The target is a carboxymuconolactone decarboxylase-like domain-containing protein from Pseudomonadota.

Target sequence: MSRVDIQSIEPNAYKAMFELEQFIGQSTLPKDIQELVRLRASLINQCHFCIGMHTSAAEKLGIEKEKLEALKAWPESVLFNDKEKAILAMTDHVTELSSRHVPDDIYEPLKQYLSNSEIAQLIMLIVTINAWNRIGVATAMA

Starting binder sequence: GKEELIEELFKEFMKVIMDALEEAHKKIPKEKEGEAEGYLEGAASTLFGKFLKEAKTANEEEIKQLYKKYANIFLSKIEEFVKNN

In silico complex, binder last:
């Protein structure tokens, strides 16, 4: 038997998740940046279904397969610019919060590239994809 | 082997999902796009999870039939969602 089907048993939980997605849907962060964040968080959390979804979504946005593959080791890759690296560092730290925290040397570089509104949107994007990853893994989705 | 077949079918299913989302966005109000993405993502994830569980004890030909079964169920769910929205 599969684990609990939250969407069927507690549809209001998914309704709450949809409210978060509506907020993210109005984000001014570029769509390609959003998919890099979603895919990176999903890789860290080992949500196989989420990895597949966001790899496909990123490819539809025109992100090259080489860049998506490089995401696994982004700090060492020349395929990501300084803005993307700051965003991915924040993604990693918020995703692995309990072990990495979010020290000033991760947060402050974002100010060079993002407004306060965009930083808030980035944090909420990371929180939202992590919530989806946890739902998927906890319920043994693909 | 079976693992390679399952990975190929997973990639195919991702294409099915992305195409279905694109078609749904054409037919539903813009303000419901987030809900559609959440609904379809959840349904697809659940159905593929069931496929994987059943595939563990199946041979390659049975795996292909199980995939078709669950992919068709997914497509029916998206048709129902679009019809009701």
């Amino acid at each position: 038997m599969s684990r609990v089907d939250i969407q069927s048993i507690e549809p209001n939980a998914y309704k709450a998740m949809f409210e978060l997605e509506q907020f993210i849907g109005q984000s001014t962060l570029p769509k390609d940046i959003q998919e890099l964040v979603r895919l990176r968080a999903s890789l860290i959390n080992q949500c196989h279904f989420c990895i597949g979804m966001h790899t496909s979504a990123a490819e539809k946005l025109g992100i090259e397969k080489e860049k998506l593959e490089a995401l696994k080791a982004w700090p060492e890759s020349v395929l990501f610019n300084d803005k993307e690296k700051a965003i991915l560092a924040m993604t990693d730290h918020v995703t692995e919060l309990s072990s990495r925290h979010v020290p000033d040397d991760i947060y402050e570089p974002l100010k060079q590239y993002l407004s306060n509104s965009e930083i808030a949107q980035l944090i909420m994007l990371i929180v939202t994809i992590n919530a989806w990853n946890r739902i998927g893994v906890a319920t043994a989705m693909a | 082997g079976k693992e390679e077949l399952i990975e190929e079918l997973f990639k195919e299913f991702m294409k099915v999902i992305m195409d279905a989302l694109e078609e749904a966005h054409k037919k539903i109000p813009k303000e419901k796009e987030g809900e559609a993405e959440g609904y379809l993502e959840g349904a697809a994830s659940t159905l593929f999870g069931k496929f994987l569980k059943e595939a563990k004890t199946a041979n390659e030909e049975e795996i292909k039939q199980l995939y078709k079964k669950y992919a068709n169920i997914f497509l029916s769910k998206i048709e129902e969602f679009v019809k009701n929205n």

Every structure and outcome here is a computed prediction, with nothing measured in a lab.

S45, on the binder's second helix, rests against the target's F49 and M141. What does the longer, oilier side chain of S45M do there?

Result: Predicted affinity rises sharply. M45 keeps the contact with target F49 and trades M141 for W132, G136 and A142, while binder F13 also comes to meet F49. Methionine probably fills a hydrophobic hollow for which serine is too small and polar. This mutant becomes the template, the best design so far, on which the next replacement is made and against which it is judged.

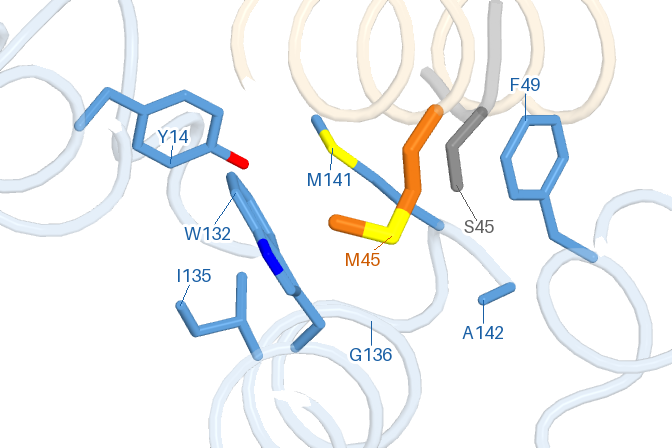
S45M, with the old side chain in gray, the new one in orange, and target residues including F49, W132 and G136 in blue. Dashes in these pictures mark polar contacts in a single prediction; a bond that most other predictions lack is treated as absent in the text.

Near the start of the same helix, E35 lies against target Q22 and makes a backbone hydrogen bond to it. How does E35L fare?

Result: The mutant gains predicted affinity and becomes the template. L35 keeps both interactions with Q22 and adds the target's F18, whose aromatic ring is likely a better partner for leucine than for a charged carboxylate.

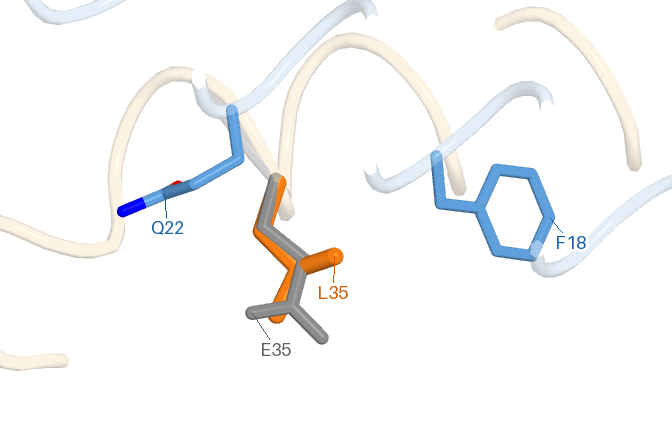
E35L beside target F18 and Q22.

On the binder's first helix, D19 only grazes target K60. Does the large ring of D19Y make a difference?

Result: Predicted affinity holds steady, and the template stays. Y19 finds no lasting partner on the target, which suggests that this position contributes little.

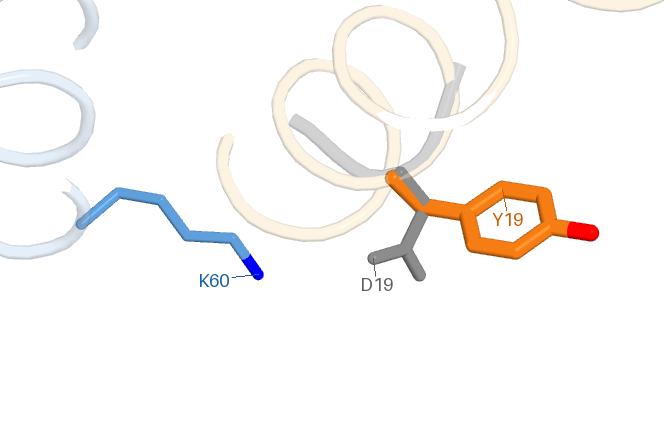
D19Y with target K60.

G42, on the binder's second helix, is just within reach of the target's Q7, Y14 and W132. What happens when G42I puts a branched side chain there?

Result: Predicted affinity falls, so glycine stays. I42 does press against target Y14, F18 and W132, contacts that look favorable and do not explain the loss. Perhaps the helix lies too close to the target here to take that bulk without strain.

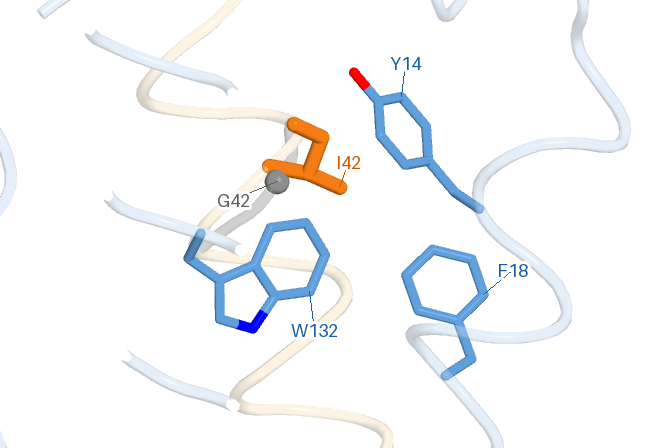
G42I among target Y14, F18 and W132.

Next door, binder E41 touches the target's M53 and W132 and hydrogen-bonds to H54, but it also sits near the like charge of target E21. What comes of E41M?

Result: There is no real change in predicted affinity, and E41 is kept. M41 lies against target F49, C50, M53 and W132, while binder K53 loses touch with target S2. Added packing and relief from repulsion may roughly offset the lost hydrogen bond.

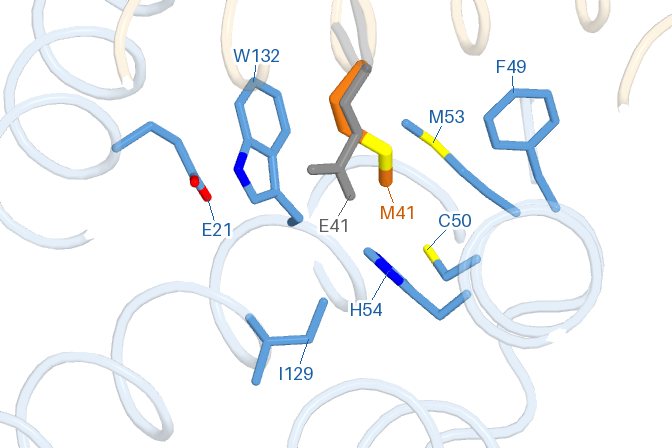
E41M with target residues including E21, F49, M53, H54 and W132.

A43, also on the binder's second helix, makes only glancing contact with target Q7. How does the interface respond to A43T?

Result: Predicted affinity rises. T43 hydrogen-bonds to Q7, and binder I17 picks up a contact with target M53. The likely benefit is that a small hydroxyl-bearing side chain can pair with the glutamine's amide, as a methyl group cannot. The template now carries E35L/A43T/S45M.

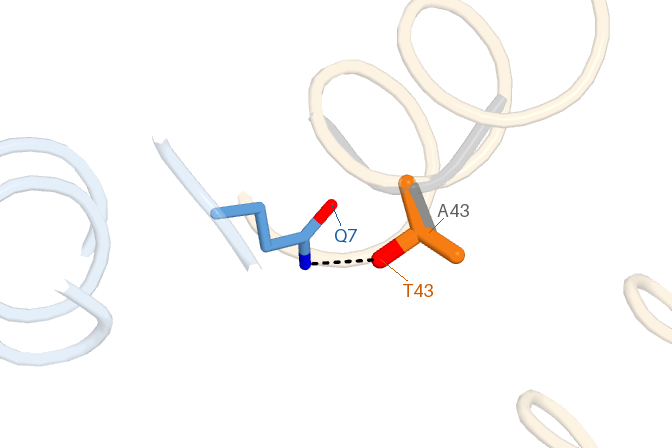
A43T next to target Q7.

Binder M18 reaches from the first helix to the target's S56 and A57. What if M18Y puts an aromatic ring in its place?

Result: The mutant loses predicted affinity and is set aside. Y18 touches target A57 and K60 but leaves S56, and binder E31 loses its backbone hydrogen bond to target Q26. Flexible methionine may follow this stretch of helix more closely than a rigid ring can.

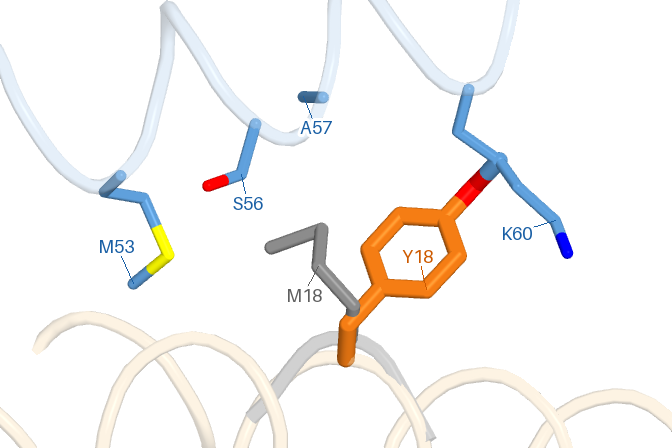
M18Y facing target M53, S56, A57 and K60.

The methyl group of A44, on the binder's second helix, sits against target F49. Does removing it with A44G matter?

Result: Predicted affinity stays level, and the template keeps alanine. G44 hardly reaches F49, and binder M45 loses its contact with target W132. Several other binder residues surround F49, which may make one methyl group dispensable.

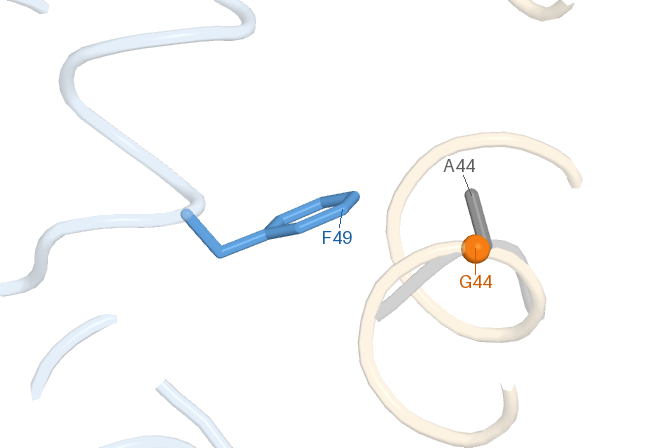
A44G beside target F49.

Binder L35 leans on the target's F18 and Q22, with a backbone hydrogen bond to the latter. What does moving the side chain's branch point, as in L35I, do?

Result: The two isomers are about equal in predicted affinity, so leucine remains. I35 preserves all of those interactions, and binder T46 gains a hydrogen bond to target Y14. Hydrophobic character seems to count for more here than exact shape.

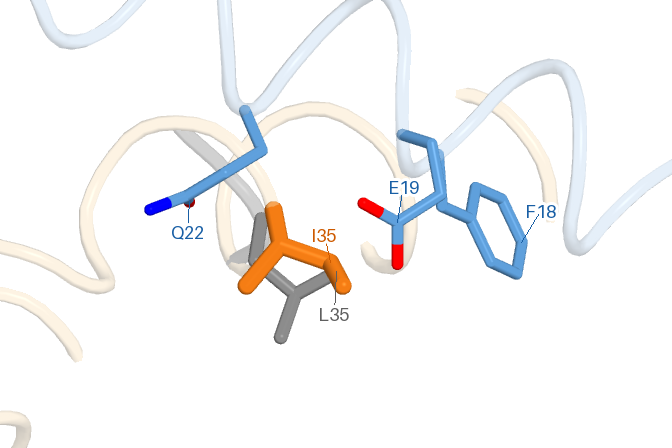
L35I with target F18, E19 and Q22.

L40, on the binder's second helix, has no consistent contact with the target. What follows from trimming it with L40A?

Result: Predicted affinity is essentially unchanged, as is the template. A40 also stays clear of the target, and although a few contacts come and go elsewhere, the interface appears not to depend on this side chain.

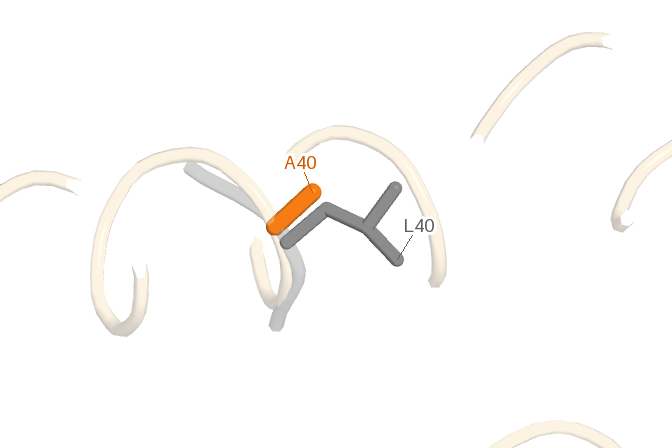
L40A, with no target residue near enough to be drawn.

In the current template, E41 touches target M53 and still lies near target E21. How does E41I, which exchanges the charge for a branched hydrocarbon, turn out?

Result: Predicted affinity falls steeply, and the replacement is dropped. I41 contacts target M53 and W132, but binder M45 loses W132, binder F13 loses target F49, and the salt bridge from binder E37 to target K31 breaks. Since methionine is tolerated on the earlier template, losing the charge is unlikely to be the whole cause. Isoleucine branches close to the backbone and may crowd its neighbors.

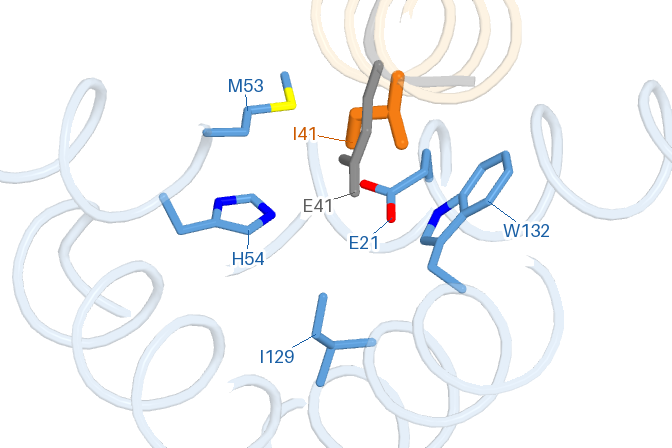
E41I with target E21, M53, H54, I129 and W132.

And what about E41Q, which keeps the shape of the glutamate lying against target M53 but makes it neutral?

Result: Here too there is a large fall in predicted affinity, and E41 stays. Q41 touches target M53 and W132 and hydrogen-bonds to H54, but the binder settles into a different position. Its F10 comes away from target F49 and G52, and its F13 from F49. That loss of first-helix packing may account for the fall, though the contacts do not explain why glutamine should be so costly when glutamate and methionine are both accommodated.

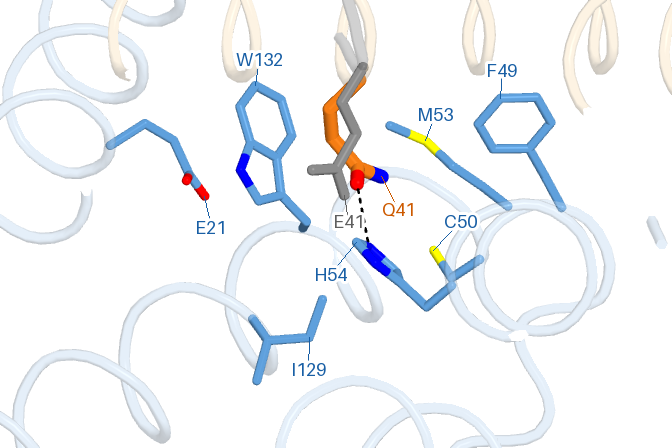
E41Q amid target residues including E21, F49, M53, H54 and W132.

F13, on the binder's first helix, meets the ring of target F49. What is the effect of the smaller side chain in F13I?

Result: Predicted affinity scarcely moves, and the template retains F13. I13 makes no sustained contact with the target, while binder D19 forms a salt bridge with target K60. Either the ring contact is minor or the new bridge makes up for it.

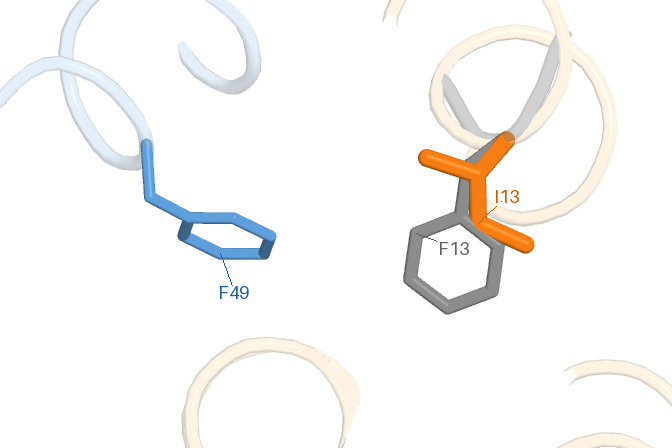
F13I near target F49.

Y39, on the binder's second helix, rests on target F18. Does anything change when Y39F removes its hydroxyl?

Result: The mutant matches the template in predicted affinity and is not adopted. F39 rests on F18 as well, so the ring is probably what makes this contact.

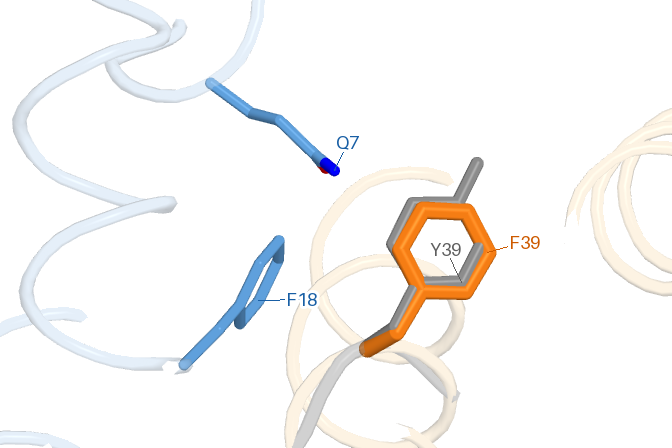
Y39F with target Q7 and F18.

In the loop between the binder's first two helices, K32 just brushes target Q22. How does K32H compare?

Result: Predicted affinity is flat, and lysine stays. H32 is just as loosely associated with Q22, so neither side chain seems to do much at the interface.

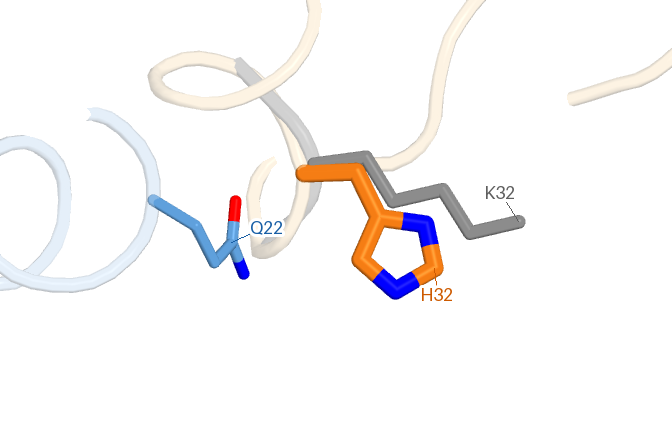
K32H near target Q22.

M14, on the binder's first helix, spans the target's F49, G52 and M53. What does shortening it with M14V bring?

Result: No clear difference in predicted affinity appears, and the template keeps M14. V14 holds on to target G52 and M53, but both it and binder F13 lose F49. Other changes, including a new hydrogen bond from binder E7 to target H48, may compensate.

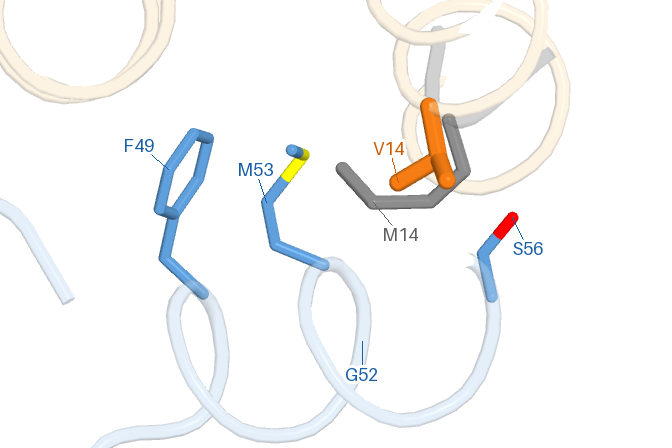
M14V opposite target F49, G52, M53 and S56.

Binder D19 still makes only faint contact with target K60. What happens with the small, neutral side chain of D19S?

Result: Predicted affinity remains where it is, and so does the template. S19 has no stable target contact, and binder E31 loses its backbone hydrogen bond to target Q26 at no evident cost. With serine and tyrosine both tolerated, neither size nor charge appears important here.

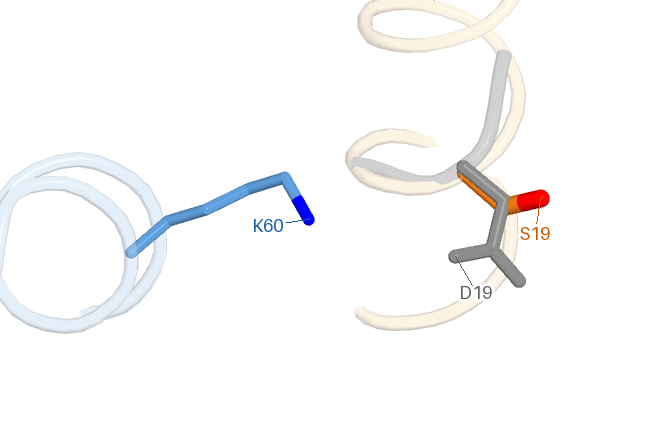
D19S with target K60.

The best design overall is E35L/A43T/S45M, whose predicted affinity is far above that of the starting binder and whose interface is modelled with confidence.

Final binder sequence: GKEELIEELFKEFMKVIMDALEEAHKKIPKEKEGLAEGYLEGTAMTLFGKFLKEAKTANEEEIKQLYKKYANIFLSKIEEFVKNN

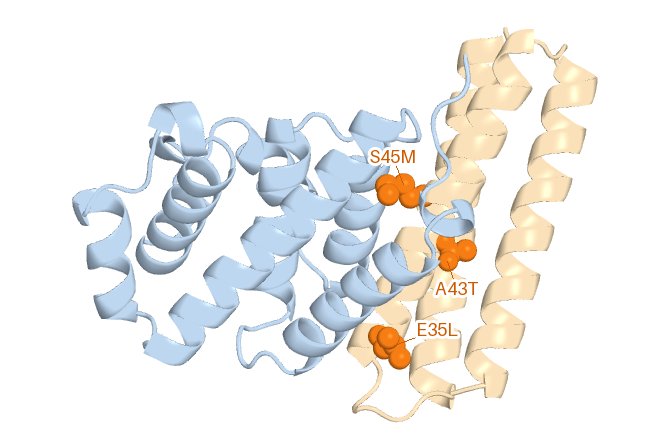
The whole final complex, with the target in pale blue, the binder in pale orange, and the side chains that differ from the start as orange spheres.

The predictions favor a binder that lays two helices over the target's hydrophobic surface. Position 45 brings the largest gain, with a long, flexible methionine reaching target F49, W132, I135 and G136. Position 35 is best served by leucine or isoleucine against target F18, and position 43 by a threonine that hydrogen-bonds to target Q7. On the first helix, the binder's F10, M14 and I17 cover the patch around target F49 and M53, although F10 and I17 are never varied and valine also serves at 14. Binder positions 13, 19, 32, 39, 40 and 44 each tolerate the replacements tried.

The predictions argue against exchanging the binder's G42 for a bulky isoleucine or its M18 for tyrosine, and most strongly against isoleucine or glutamine at 41, where glutamate or methionine is preferred. Each of those disfavored side chains makes new contacts of its own, so an added contact is worth judging together with what happens across the rest of the interface.